# Designing a minibinder for a Hahella acetyltransferase

The target is a histone acetyltransferase HPA2-related protein from Hahella.

Target sequence: MNANTDVYFRESDDQSFAERVIRESMAEYFNKYEVEWTPERVSKYWGDHENYDIFYREEKVGVLRLAFDEEACIVRDMHVLPAYRNLGVGSQAIQRAFTAAWVRELPSVRLKTFVCNPSKNLYRRHGFALVDRKDNLILMEKKVD

Starting binder: QEEGLSEDALEVLEEARAKSPDELADFIFDDVIFGFGFGQVAADEDDADDEEVKEFKRVFAALFRILREKRNQ

Computed backbone of the complex, before any changes:
Amino acid sequence: MNANTDVYFRESDDQSFAERVIRESMAEYFNKYEVEWTPERVSKYWGDHENYDIFYREEKVGVLRLAFDEEACIVRDMHVLPAYRNLGVGSQAIQRAFTAAWVRELPSVRLKTFVCNPSKNLYRRHGFALVDRKDNLILMEKKVD
Amino acid sequence: QEEGLSEDALEVLEEARAKSPDELADFIFDDVIFGFGFGQVAADEDDADDEEVKEFKRVFAALFRILREKRNQ
Repeated sequence: MNANTDVYFRESDDQSFAERVIRESMAEYFNKYEVEWTPERVSKYWGDHENYDIFYREEKVGVLRLAFDEEACIVRDMHVLPAYRNLGVGSQAIQRAFTAAWVRELPSVRLKTFVCNPSKNLYRRHGFALVDRKDNLILMEKKVD
Repeated sequence: QEEGLSEDALEVLEEARAKSPDELADFIFDDVIFGFGFGQVAADEDDADDEEVKEFKRVFAALFRILREKRNQ
């Protein structure tokens, strides 16, 4: 772990925490629109990913999910509890994805996001380029090195 | 049309309206929540365009509203 940073990551074996983070992040919408949450949706992708708990100082504050294919580390999912946003977690998670690609000798980090999702601006600041668009989804990529 | 939404945002909602209730639920949970969507919003909000953040939150709320309407028919 980085002794000089407040943000760090540990490999997660606690799917229940991931479910809680997502539910808390979405609580306003689930309550207002009476949307039923089922844990099966988190389980659907759990085994095919590297799942990380995100810590800010001594607190678990979020989750990061990475996938890998032969060409890239893929950022699949990131959720941060509302009280811990704007503390640099997103930037550190991107750096974690590059490290994960680098140690696996993969040439790039990739992700998809919606064209109307402002997260694309975070990725642009980290040197990602838009490389494809299909309908409302964009594919962004940054090469390792 | 939804008030003041960009053309890109309106296209997301039109796509959602064309889905069956089950397809829309899968889209919201598998693609928006768990993959390409809301959880990545504002991870580093200091540089985020406030109008883009507000717009995305409106689109996201609209997706849930559309799902509820389809299920309550």

All structures and binding outcomes here are predictions from modelling, not measurements.

## The binder's third and second helices

Arg71, in the binder's third helix, makes no steady contact with the target. Would changing Arg71 to Lys outperform the parent, meaning the best design so far? No, the two are predicted to tie, so the parent stays. Lysine keeps the charge and is equally uninvolved, which probably explains the tie, although binder Phe36 loses a backbone hydrogen bond to target Phe114.

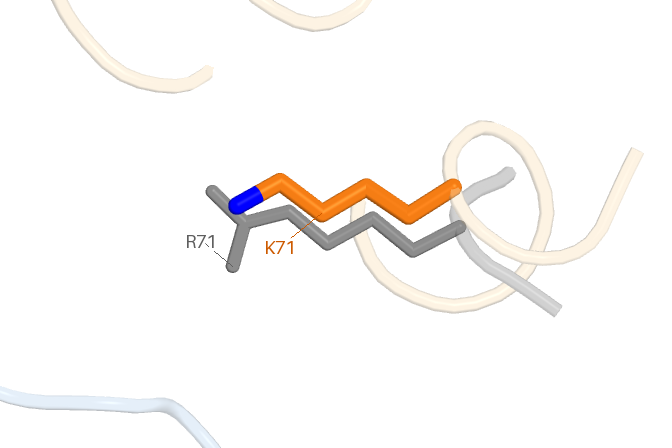
Arg71 to Lys, with the old side chain gray and the new one orange; target residues, blue in these close-ups, are too distant to be drawn here. Throughout, dashed lines are the polar contacts of just the one model drawn; the text counts only contacts that most of the models share.

Lys57, in the same helix, only grazes the target's Tyr29. How does Lys57 to Gln alter the interaction? Predicted binding is about the same, and the substitution is dropped. Glutamine settles against Tyr29, but weakened contacts at binder Phe36 and Asp47 may cancel that gain.

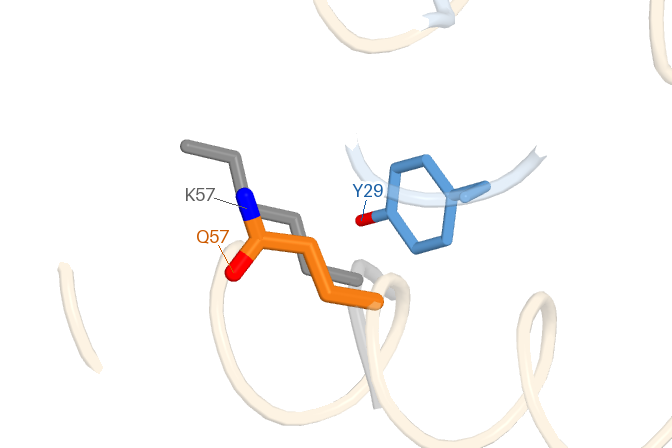
Lys57 to Gln beside target Tyr29.

Glu45, in the second helix, makes a backbone hydrogen bond to the target's Asn86. Is Glu45 to Leu likely to harm binding? No, it is predicted to be neutral, and glutamate stays. Leucine gives up that bond and rests on target Leu122, apparently an even trade of a polar contact for a hydrophobic one.

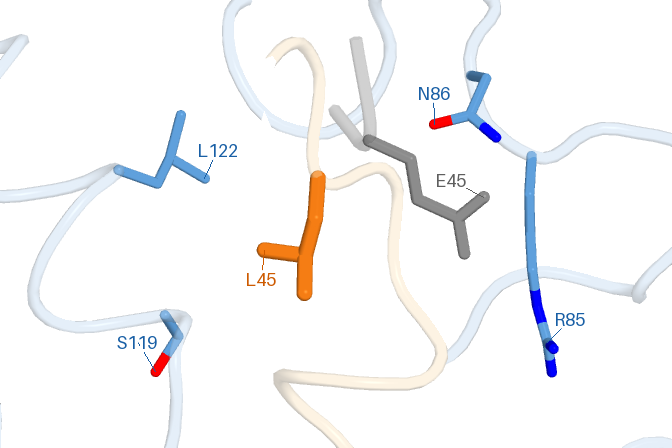
Glu45 to Leu with target Arg85, Asn86, Ser119 and Leu122.

Gly35, also in the second helix, lightly brushes the target's Arg76 and Asp77. Would Gly35 to Leu beat the parent? No, the prediction is a draw, so the parent stands. Leucine meets target Thr113, and its backbone hydrogen-bonds to Asn117. The binder shifts, however, and its Phe34 and Phe36 exchange some partners, so the added bulk seems to rearrange the fit without improving it.

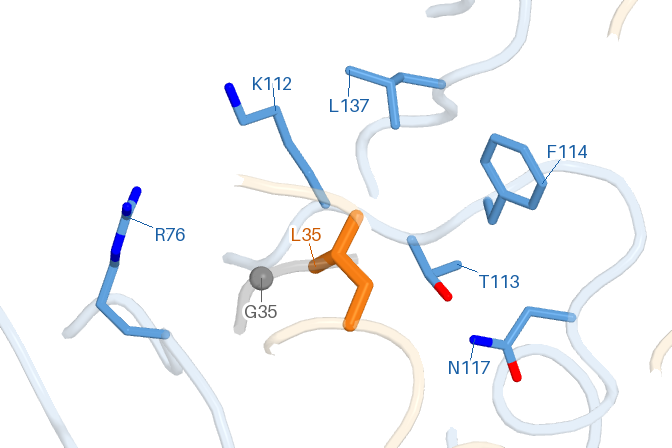
Gly35 to Leu near target Arg76, Thr113 and Asn117, with the old binder laid onto the new pose.

Arg65, in the third helix, lies against the target's Tyr33. What does Arg65 to Glu do to the interaction? It strengthens predicted binding, and this mutant becomes the parent. The contacts do not explain why: glutamate hardly reaches Tyr33, and some contacts elsewhere disappear. The charge reversal might matter, but that is conjecture.

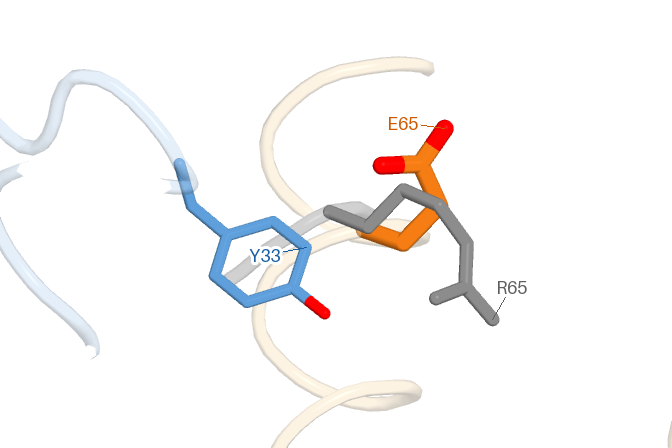
Arg65 to Glu beside target Tyr33.

## The first helix and the length of the second

Val12, in the binder's first helix, sits against the target's Phe114 and Asn136. Is Val12 to Asn likely to be harmful? Yes, predicted binding weakens, and valine is kept. Asparagine touches the same residues, and binder Phe56 and Leu63 even gain contacts. The likely trouble is chemical: a polar amide is costly to shield from water against an aromatic ring, whereas valine suits that setting.

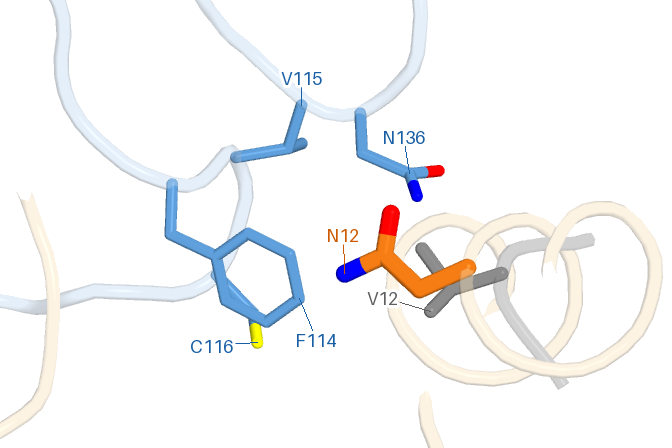
Val12 to Asn with target Phe114, Val115, Cys116 and Asn136.

Val41, in the second helix, rests on the target's Met78. Would Val41 to Leu outperform the parent? No, the two are expected to bind about equally, and the parent stays. Leucine leaves Met78 and only skims target Asn117, so the extra hydrophobic bulk appears to find nothing useful to fill.

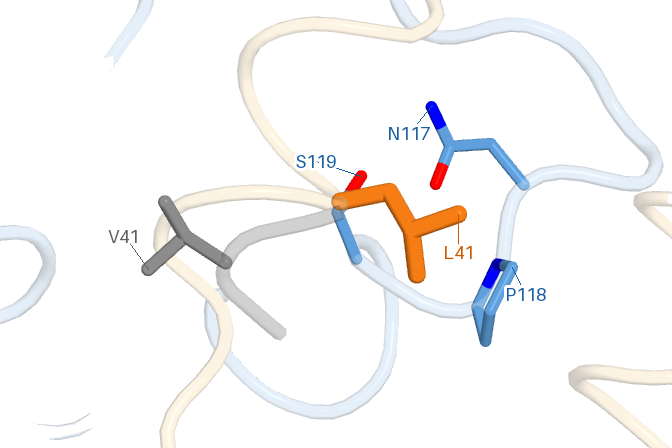
Val41 to Leu near target Asn117, Pro118 and Ser119, with the old binder laid onto the new pose.

Glu15, in the first helix, hydrogen-bonds to the target's Asn136. How does Glu15 to Gly affect binding? The prediction hardly moves, and the substitution is set aside. Glycine loses touch with the target, while binder Phe38 and Glu45 pick up contacts. Either the hydrogen bond is worth little, as is common when water competes for it, or those gains compensate.

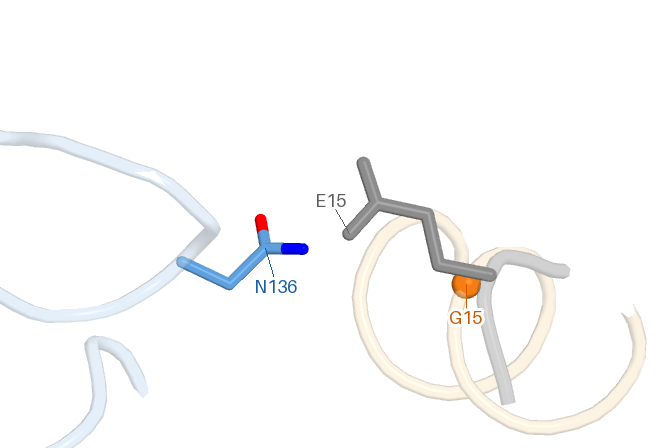
Glu15 to Gly beside target Asn136.

Phe34, in the second helix, spreads across the target's Ile22, Trp37, Arg41, Val42 and Asp77. Is Phe34 to Pro likely to hurt? No, it is predicted to help, and it joins Glu65 in the new parent. Proline keeps only Asp77, while binder Phe64 now meets target Met26 and binder Glu65 meets Tyr33. Perhaps removing the large ring, or restricting the backbone, lets the rest of the binder seat better. A residue with many neighbours need not be the best one for its position.

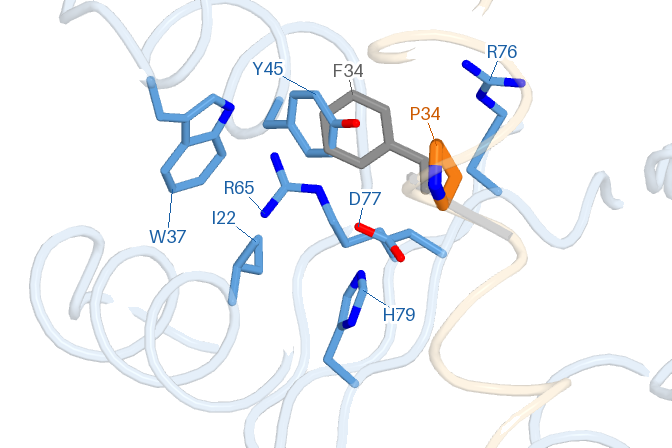
Phe34 to Pro with target residues including Ile22, Trp37 and Asp77.

Ala42, further along that helix, touches the target's Pro118. Would Ala42 to Phe improve on the parent? No, it is predicted to bind less well, so alanine stays. The ring reaches target Gly90, Ile94 and Leu122, but binder Phe38 loses Ala93, and binder Gln40 and Glu45 lose hydrogen bonds to the target's backbone. The ring probably crowds its neighbours out of place.

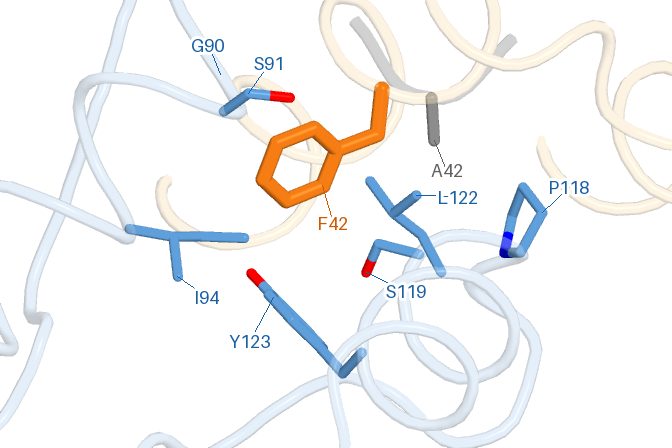
Ala42 to Phe with target residues including Gly90, Ile94, Pro118 and Leu122.

Asp22, early in the second helix, has no lasting contact with the target. What does Asp22 to Glu change? Essentially nothing in predicted binding, and the parent is retained. Glutamate also stays clear of the target, so slightly lengthening an acidic side chain here presumably has nothing to act on.

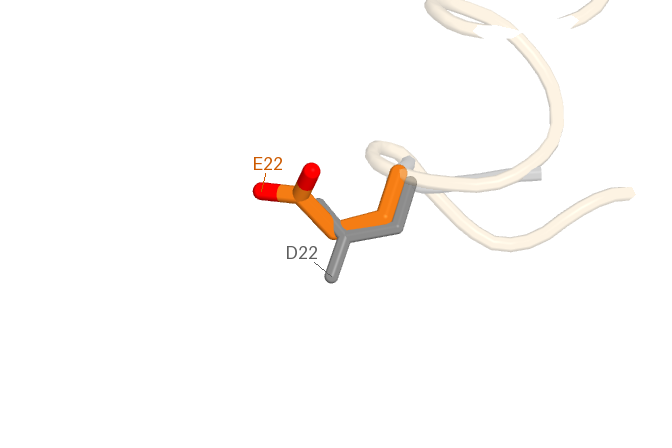
Asp22 to Glu, with no target residue near enough to draw.

## Facing the target's Phe114 and Met78

Phe56, in the binder's third helix, covers the target's Phe114, Asn117 and Pro118. Is Phe56 to Lys likely to damage binding? Yes, the mutant is predicted to be weaker and is discarded. Lysine holds on to Pro118 alone, and contacts shift along the binder's second helix. A flexible, charged chain is probably a poor replacement for a flat ring against phenylalanine and proline.

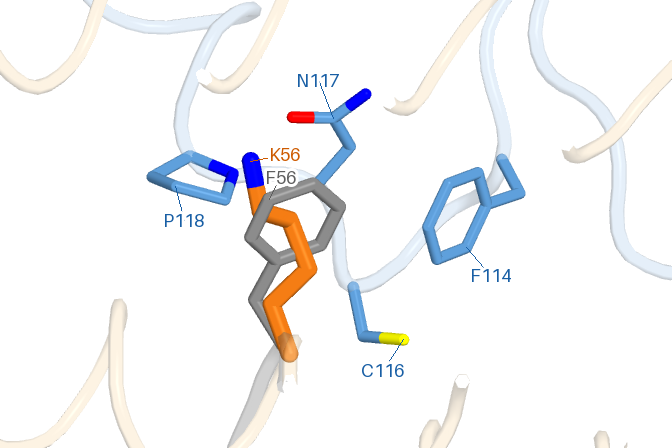
Phe56 to Lys with target Phe114, Cys116, Asn117 and Pro118.

Back in the second helix, Val41 still leans on the target's Met78. Would Val41 to Gln outperform the parent? Yes, it is predicted to, and this mutant becomes the parent. Glutamine keeps Met78 and extends to target Gly90. Nearby, binder Phe38 gains Ile94, Asp44 forms a salt bridge with Arg85, and Glu45 hydrogen-bonds to Ser91, though other hydrogen bonds are lost. Since leucine brought no gain in an earlier parent, the benefit plausibly comes from reach combined with a polar tip suited to exposed target backbone.

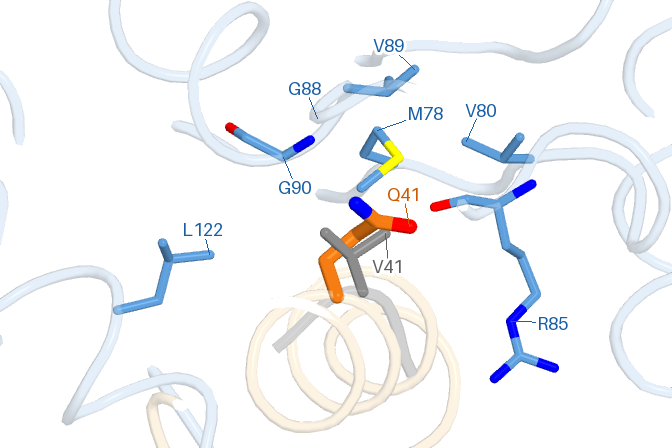
Val41 to Gln with target residues including Met78, Arg85, Val89 and Gly90.

Phe60, in the third helix, presses on the target's Met26 and Tyr29. How does Phe60 to Val alter the interaction? It enhances predicted binding, and valine is carried forward. The smaller residue keeps Tyr29 and trades Met26 for Phe114, which binder Phe56 also contacts in this mutant. A compact hydrophobic group may let the helix nestle closer, outweighing a lost salt bridge between binder Asp30 and target Lys44.

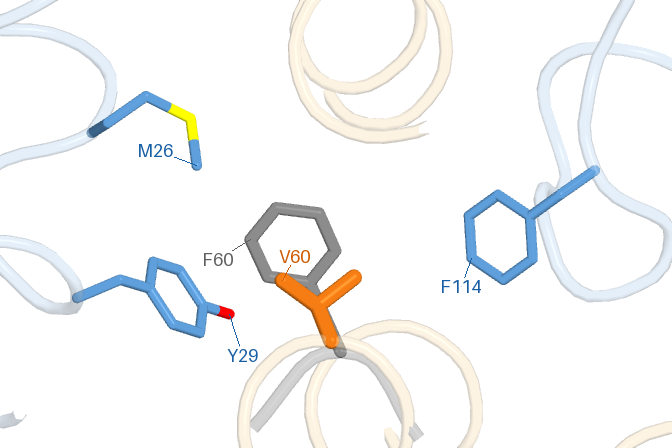
Phe60 to Val with target Met26, Tyr29 and Phe114.

## Polar contacts and small side chains across the helices

Asp44, in the binder's second helix, lies against the target's Arg85 and forms a salt bridge with it. Is Asp44 to Ala likely to be harmful? No, the predicted effect is neutral, and aspartate remains. Alanine just brushes Arg85 and Asn86, but binder Gln40 gains hydrogen bonds to target Ser25 and Arg85, which may make up for the bridge.

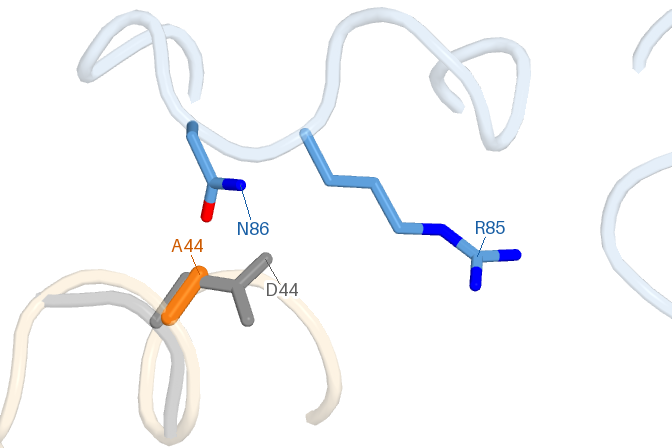
Asp44 to Ala with target Arg85 and Asn86.

Arg68, in the third helix, rests on the target's Tyr33 and hydrogen-bonds to the backbone of Lys32. Would Arg68 to Gln do better than the parent? No, they come out level in the prediction, so arginine stays. Glutamine still rests on Tyr33 and bonds to that residue's backbone instead. A long hydrogen-bond donor seems sufficient, charged or not.

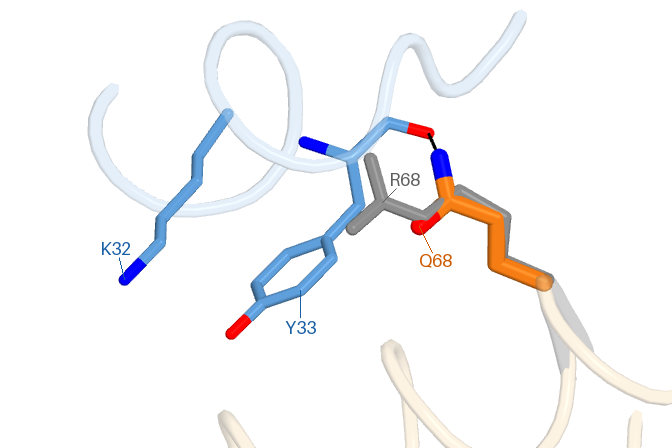
Arg68 to Gln with target Lys32 and Tyr33.

In the current parent, Gly35 in the second helix makes a backbone hydrogen bond to the target's Asn117. What does Gly35 to Phe do to binding? It leaves the prediction about where it was, and glycine is kept. The bond survives, and the ring lies against target Val75, Arg76, Lys112 and Thr113. As with leucine, there is room for bulk, but its new contacts may only repay the cost of accommodating it.

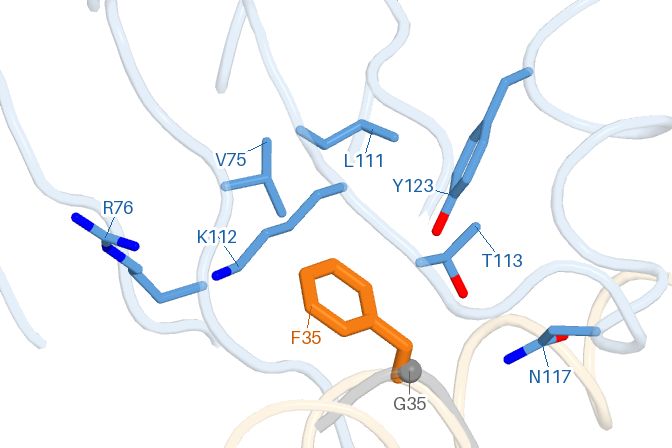
Gly35 to Phe with target residues including Val75, Arg76, Lys112, Thr113 and Asn117.

Ala9, in the first helix, scarcely reaches the target's Cys116. Is Ala9 to Gly likely to weaken binding? No, it is expected to be neutral, and the parent is unchanged. Glycine sits just as lightly by Cys116, suggesting that the methyl group contributes little.

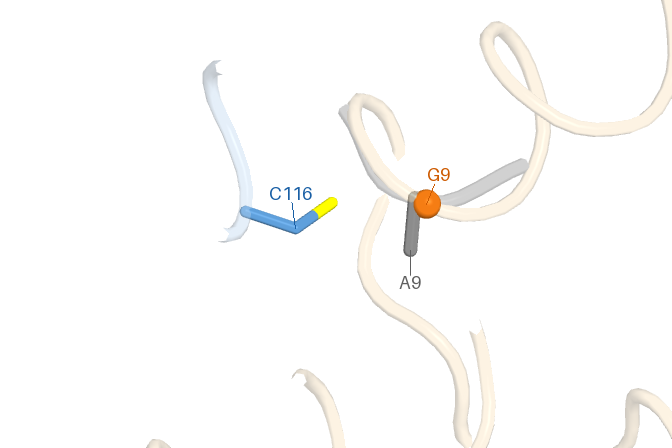
Ala9 to Gly beside target Cys116.

Glu52, in the third helix, hydrogen-bonds to the target's Asn121. Would Glu52 to Tyr outperform the parent? No, it is predicted to fall behind and is not kept. Tyrosine contacts target Cys116, Pro118 and Lys120, and hydrogen-bonds to Lys120 and the backbone of Asn117. Yet the Asn121 bond goes, as does binder Asp47's bond to that residue, and binder Phe38 and Asp44 lose packing. The ring's local gains seem to come at the expense of the wider fit.

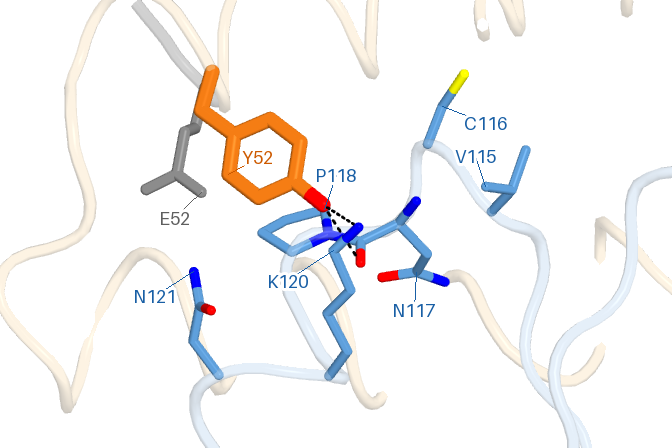
Glu52 to Tyr with target residues including Cys116, Asn117, Pro118, Lys120 and Asn121.

## What this target wants

The best design combines Arg65 to Glu, Phe34 to Pro, Val41 to Gln and Phe60 to Val. It is predicted to bind far better than the starting binder, with a confidently modelled interface.

Final binder: QEEGLSEDALEVLEEARAKSPDELADFIFDDVIPGFGFGQQAADEDDADDEEVKEFKRVVAALFEILREKRNQ

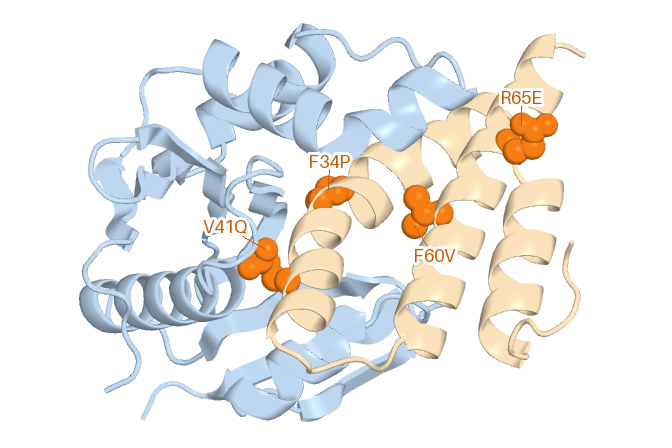
The final complex, with the target pale blue, the binder pale orange and the side chains that differ from the start as orange spheres.

The predictions favor hydrophobic cover around the target's Phe114 and Pro118, with valine at binder positions 12 and 60, an aromatic ring at 56 and a small residue at 42. In the final model, binder Ile33, Phe36 and Phe64 cover the target's Met26 region, while Phe38 lies among Val75, Met78, Ile94 and Tyr123, although these binder positions were never varied.

They also favor proline at binder position 34, glutamate at 65 for unclear reasons, and polar partners for exposed polar groups. In the final model, binder Gln41 hydrogen-bonds to the backbone of target Arg85, Val89 and Gly90, binder Glu52 bonds to Asn121, and binder Glu45 and Asp47 pair with Arg125.

The choices to avoid, by these predictions, are asparagine at binder position 12, lysine at 56, and large rings at 42 or 52. Extra bulk at 35 brings no predicted gain. This target appears to reward side chains that let their neighbours fit, more than those that simply touch more of its surface.